# Mutating a minibinder against a staphylococcal SGNH/GDSL hydrolase

The target is an SGNH/GDSL hydrolase family protein from Staphylococcus, possibly a single domain of it. The site spans a strand near its N-terminus, neighboring loops and a helical stretch near its C-terminus.

Target sequence: MKKNYYDLLICQLSTNDSRFKKALGEISLDYDLENFNIETTIGAMEYIISYAKNTWNTPVLFYTCIRKSDPYYEHLINVLYKLKDKWDIEILDVWNNPEANELKKYDNTLFADDAHPTLKGYRYVYFPLFKEKIKCIFS

Starting 83-residue minibinder: EEEEEEVEIDVGGNEFRVRIYRDDNRPIVEPFVLLMAELADYLRDQGFAGRSLVVIFNFDVRRRGRDVDVPVVLDLNVRRRRR

A model of the two together, with the target as the first chain:
């Protein structure tokens, strides 16, 4: 049986771990899967990146989400940019996208609450950004 | 703790396989999967037929006054158009 092969892995940067009190962790000094503490948020992120790069030889795109102000999430975004330096991952930073945030501010049908897009939110906020970024990655 | 159940959602023929924890989460995820079909169509129009993507994400939904995570793994294959 052939190994699975993917041209792109897309991962959401989620805050669910902070809600469930998972330890944040830290970026490892090495690149081996066995050295990442997957019981921590950052260790799990690094595991996913390393697995995709070393097993599938696949680029990795993390995307951030529009949500209420949250210092934990802001810290994770900073970690994500450090992981870009270490692993050369791609980032689609919706959290810091001014057009996306303006849409949320002026159209209350796009999000069901501070963190959840409605179907319209996905269609009109997230997916245009995905289309452009994925096209760039594949080109 | 929990066993992952794979529920296949077929949009555009064989373009998608979706893994979710429980089948009762399918109505929450299915509209997003249908939007991913639009992404597949776009990528096909851009000349990327034959590419495969995997998307790992969580829906964070509110049910009966509490937050519920719905973890999703979506395999997307950009197929050639059928005539």
């Amino acid at each position: 049986m052939k190994k699975n092969y993917y041209d792109l892995l897309i991962c959401q940067l989620s805050t669910n771990d902070s809600r469930f009190k998972k330890a944040l962790g830290e970026i490892s000094l090495d690149y081996d899967l066995e050295n990442f503490n997957i019981e921590t948020t950052i260790g799990a992120m690094e595991y996913i990146i390393s697995y995709a790069k070393n097993t599938w030889n696949t680029p990795v795109l993390f995307y951030t989400c529009i949500r209420k102000s949250d210092p934990y999430y802001e810290h994770l975004i900073n970690v994500l940019y450090k992981l870009k330096d270490k692993w050369d991952i791609e980032i689609l930073d919706v959290w810091n996208n001014p057009e996306a945030n303006e849409l949320k501010k002026y159209d209350n049908t796009l999000f069901a609450d501070d963190a959840h897009p409605t179907l319209k939110g996905y269609r009109y906020v997230y997916f245009p950004l995905f289309k452009e970024k994925i096209k760039c990655i594949f080109s | 703790e929990e066993e992952e159940e794979e529920v296949e959602i077929d949009v555009g023929g064989n373009e998608f396989r979706v893994r979710i924890y429980r089948d009762d989460n399918r109505p929450i995820v299915e509209p997003f999967v249908l939007l991913m079909a639009e992404l597949a169509d776009y990528l096909r129009d851009q000349g990327f037929a034959g590419r495969s993507l995997v998307v790992i994400f969580n829906f964070d939904v509110r049910r009966r006054g509490r937050d519920v995570d719905v973890p999703v793994v979506l395999d997307l294959n950009v197929r050639r158009r059928r005539r």

All structures and outcomes here are computed predictions, not measurements. Each step mutates the binder and is compared with the current lead, initially the starting design.

## Step 1: L43F+F48M

L43F+F48M is predicted to be very harmful to binding. In the lead, L43 in helix 1 rests on target I134 and F138, and loop residue F48 on target K135 and F138. The mutant cannot be placed reliably, so its contacts are unknown. The pair is dropped.

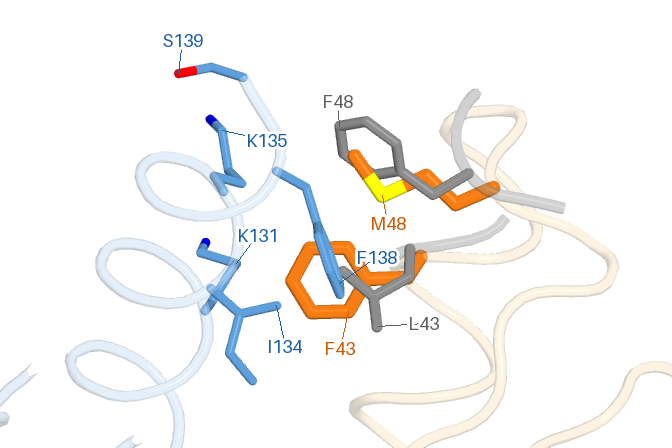
L43F+F48M near target I134, K135 and F138, with old side chains gray, new ones orange and target residues blue. These views use one predicted model apiece and draw its polar contacts as dashes; a bond that most other predictions lack is treated as absent in the text.

## Step 2: P31R+L35F

P31R+L35F strengthens predicted binding and becomes the current lead. Both sit in helix 1. Where proline met only target L119, R31 adds T118, Y122 and a hydrogen bond to the P117 backbone. F35 trades target L119 and R123 for Y126, F127 and F130, keeping Y122. A ring plausibly suits this aromatic patch, though either mutation could supply the gain.

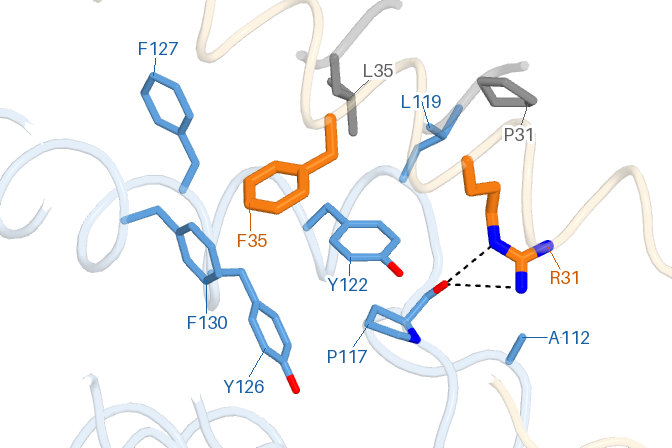
P31R+L35F with target P117, L119, Y122, Y126, F127 and F130.

## Step 3: F32L+V68N

Grafting F32L+V68N onto the current lead leaves its modelled grip about the same. Leucine covers target Y122 as phenylalanine did, suggesting that this helix position needs no ring. Position 68 in strand 5 has no lasting contact either way. The lead stays.

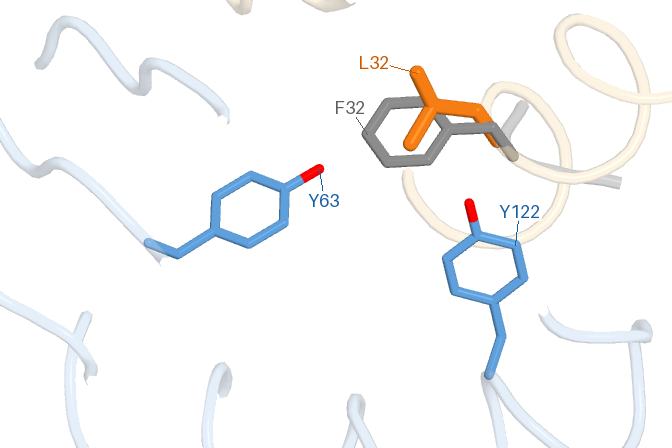
F32L with target Y63 and Y122.

## Step 4: L43A+V54A

The prediction for L43A+V54A is unfavorable, and the pair is discarded. A43 loses target F138 and only grazes I134. In strand 3, A54 keeps its backbone hydrogen bonds to target L8 and I10 but no longer reaches W56. Both truncations probably leave hydrophobic surface uncovered.

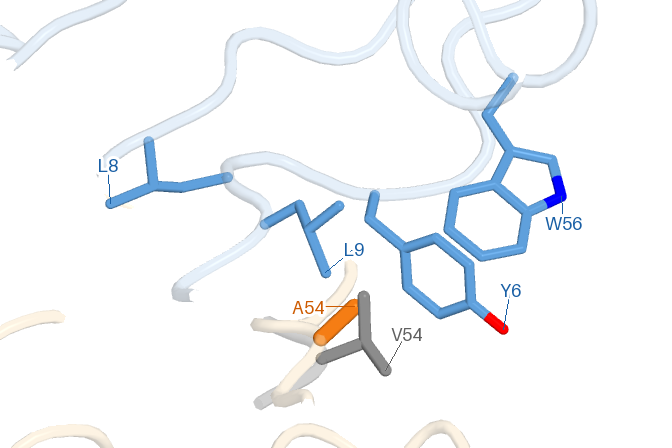
V54A with target Y6, L9 and W56.

## Step 5: V54L+N58Y

With V54L+N58Y swapped in, the design is a stronger predicted binder and takes the lead. L54 meets the same target residues as valine, Y6, L9 and W56, perhaps filling the space better. In strand 4, Y58 keeps the backbone hydrogen bond to target Q12 and the contact with S14, and now also lies against Q12. Their separate contributions are unresolved.

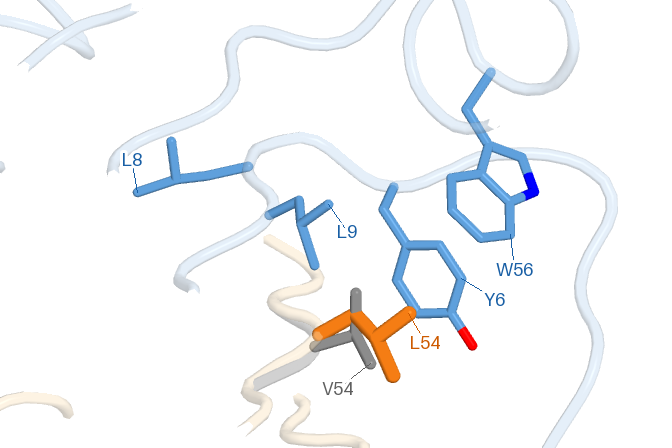
V54L with target Y6, L9 and W56.

## Step 6: R19L+F48Y

For predicted binding, R19L+F48Y is inconsequential and is not kept. Binder position 19 in strand 2 goes from no stable contact to brushing target M1. Y48 loses target K135 but stays on F138, so retaining a ring may be enough here.

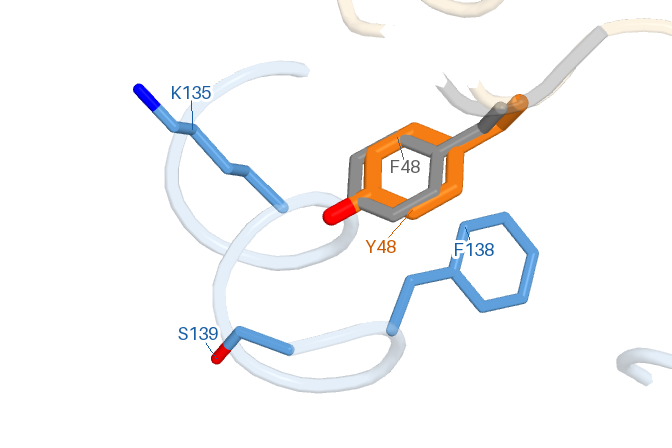
F48Y with target K135 and F138.

## Step 7: F57Y+D67N

F57Y+D67N weakens computed binding and is set aside. Loop residue F57 only skims target Q12 and Y63, whereas tyrosine presses on Q12 and hydrogen-bonds to Y122. In strand 5, neutral N67 forfeits the salt bridge to target R19, which may outweigh that new bond.

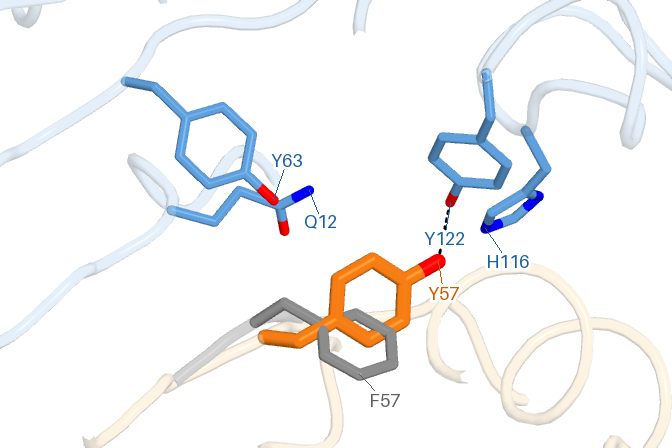
F57Y with target Q12, Y63 and Y122.

## Step 8: E38I+F48S

Adding E38I+F48S sharply loosens the predicted grip, so the lead stands. In helix 1, I38 cannot form glutamate's salt bridge to target R123 and scarcely reaches F127. S48 leaves target K135 and F138 altogether. Both designs lacking a ring at 48 fare very poorly, although each carries another mutation.

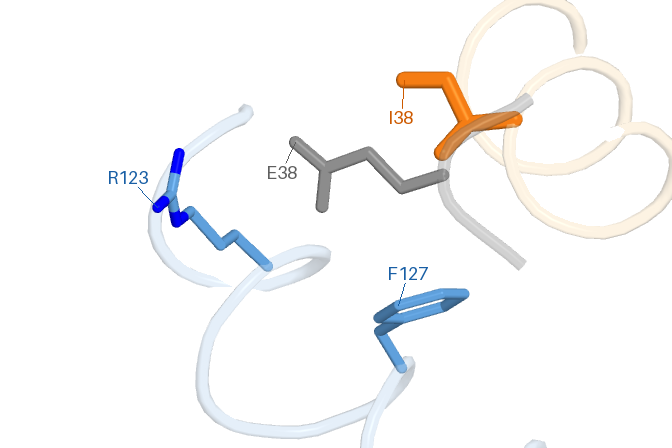
E38I with target R123 and F127.

## Step 9: E6V+S52L

E6V+S52L comes out unfavorable in the model and is dropped. Binder position 6 in strand 1 stays clear of the target. In strand 3, L52 still meets target Y6 and D7 but loses serine's hydrogen bond to K3 and the backbone pairing with L8. Leucine may be a poor match beside the acidic D7.

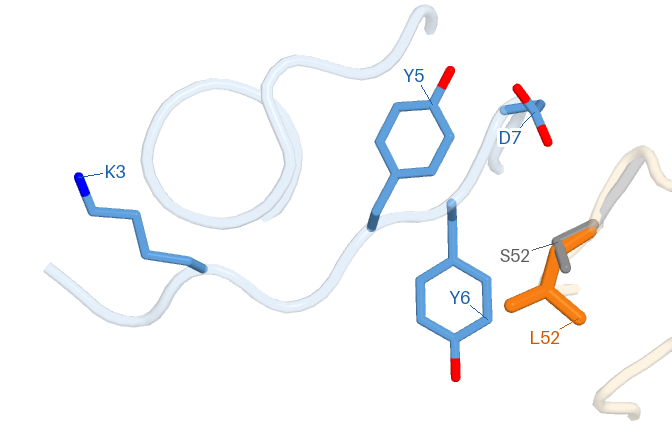
S52L with target K3, Y6 and D7.

## Step 10: L39V+S52R

Swapping in L39V+S52R yields a stronger predicted binder, the new lead. In helix 1, V39 keeps target F127 but releases F130, K131 and I134, while binder M36 picks up F130. R52 keeps and loses the same contacts as L52 did, so contacts do not explain the gain. Attraction to target D7 is possible, but no salt bridge appears.

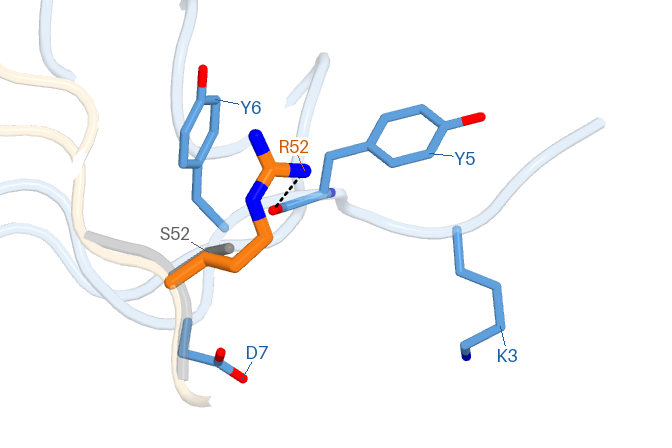
S52R with target K3, Y6 and D7.

## Step 11: N14Q+V68I

N14Q+V68I is expected to harm binding and is not retained. Binder position 14 in strand 2 has no persistent contact before or after, and I68 loses valine's faint touch on target N16. Binder D60 also slips off target H116. These small changes offer no clear explanation.

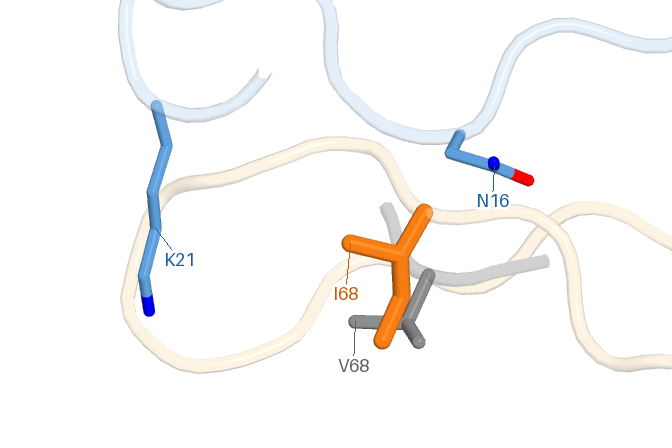
V68I with target N16 and K21.

## Step 12: G50A+Y58H

G50A+Y58H leaves predicted binding essentially unchanged, and the lead stays. At position 50 in strand 3, a glancing contact with target D7 gives way to packing against F138. H58 keeps target S14 and the backbone bond to Q12 but loses the packing on Q12. Gain and loss may cancel.

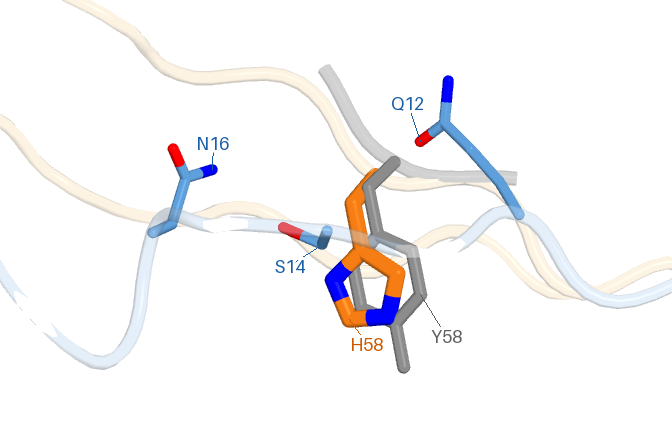
Y58H with target Q12 and S14.

## Step 13: M36L+F57I

Grafting on M36L+F57I loosens the modelled grip, and the pair is discarded. In helix 1, branched L36 misses target F130, which the longer methionine reaches. I57 settles against target Q12 while binder Y58 loses its packing there, so the two may compete.

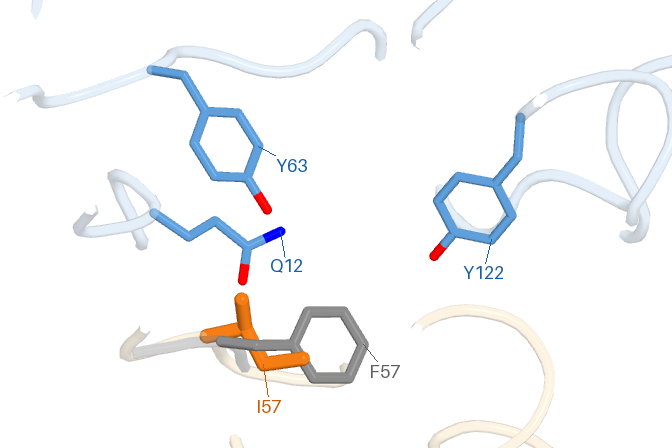
F57I with target Q12, Y63 and Y122.

## Step 14: L43V+L53I

The computed effect of L43V+L53I is unfavorable, so the lead holds. V43 retains target F138 but falls short of I134. In strand 3, I53 adds target I10 to its contacts with L8 and F138, yet binder M36 leaves F130. Leucine may simply fit 43 best, since larger and smaller replacements all appear in poorer designs.

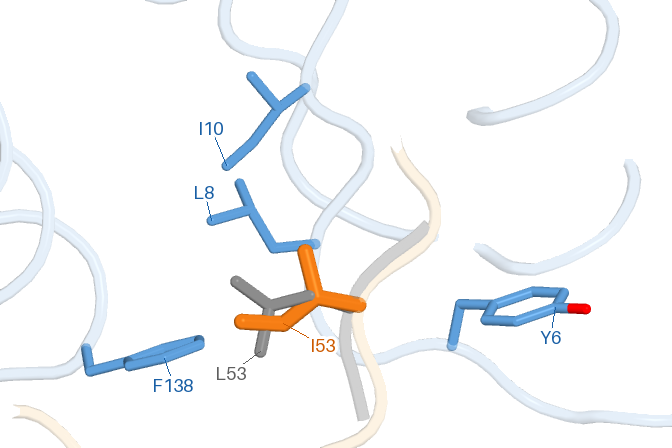
L53I with target L8, I10 and F138.

## Step 15: Q46W+R51K

With Q46W+R51K, the design becomes a weaker predicted binder and is dropped. In helix 1, W46 still lies on target K135 but loses glutamine's hydrogen bond. In strand 3, K51 keeps target D7 and F138 and adds a salt bridge to D7. That exposed ion pair may not repay the loss at K135.

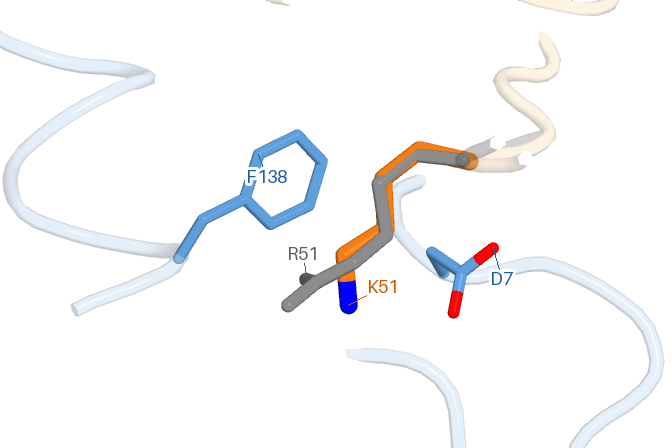
R51K with target D7 and F138.

## Step 16: F35I+F57V

For predicted binding, F35I+F57V is harmful and is not kept. I35 holds target Y122 and F127 and gains L119, but gives up Y126 and F130. Binder R31 also loses its bond to target P117. V57, like phenylalanine, remains marginal, so the missing ring at 35 is the likelier cause.

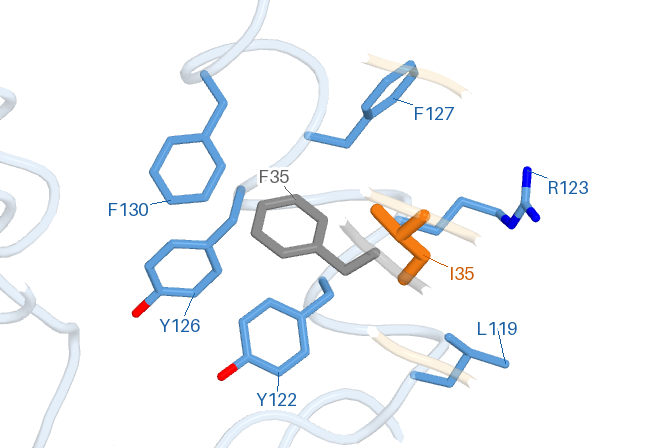
F35I with target L119, Y122, Y126, F127 and F130.

## Step 17: F57P+D69S

F57P+D69S strengthens predicted binding and becomes the current lead. P57 only skims target Q12 and Y63. In strand 5, S69 keeps the hydrogen bond to target S14 but drops those to the T15 and N16 backbone, while binder V68 gains target S18. The contacts do not account for the improvement. Proline may stiffen the loop, or serine may relieve repulsion from target D17.

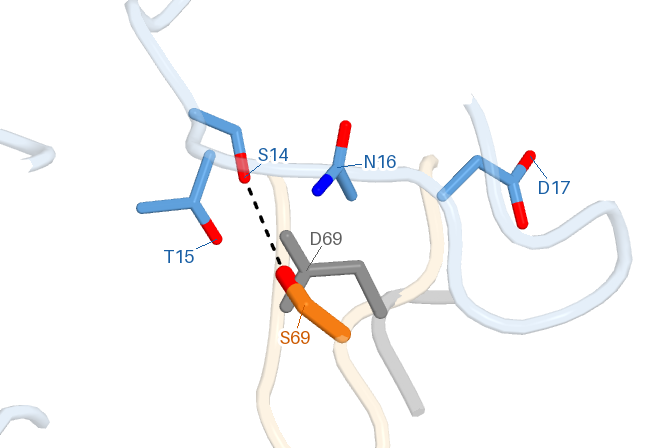
D69S with target S14, T15, N16 and D17.

## The final design

The best design overall comes from step 17 and carries P31R+L35F+L39V+S52R+V54L+F57P+N58Y+D69S. It is predicted to bind far better than the start, with a confidently modelled interface.

Final sequence: EEEEEEVEIDVGGNEFRVRIYRDDNRPIVERFVLFMAEVADYLRDQGFAGRRLLVIPYFDVRRRGRDVSVPVVLDLNVRRRRR

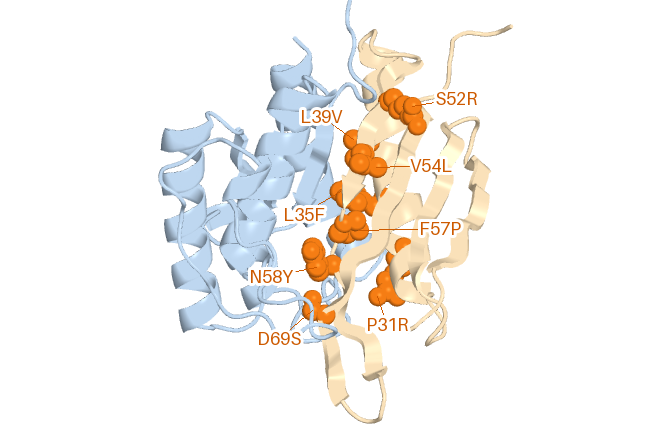
The final complex, with the target pale blue, the binder pale orange and side chains that differ from the start as orange spheres.

## What this target wants

The predictions favor a binder that pairs a strand with the target's strand and lays a helix along its C-terminal helical surface. Because mutations come in pairs, individual preferences remain inferences.

On the strand, binder positions 52, 54, 56 and 58 make backbone hydrogen bonds along target D7 to Q12. The favored side chains are arginine at 52, leucine at 54 against target Y6, L9 and W56, and tyrosine or perhaps histidine at 58. Proline at 57 is favored together with serine at 69.

On the helix, the models favor arginine at 31 reaching target P117, phenylalanine at 35 in the aromatic patch, and valine at 39 alongside methionine at 36, which covers target F130. Leucine at 43 and an aromatic ring at loop position 48 cover target F138. Binder E38 and Q46 supply polar partners for target R123 and K135.

The predictions argue against resizing 43, removing the ring at 35 or 48, shrinking 54, and putting hydrophobic residues at 38, 46 or 52. Tyrosine, isoleucine and valine at 57 all appear in poorer designs, and an added hydrogen bond or salt bridge does not by itself ensure better predicted binding.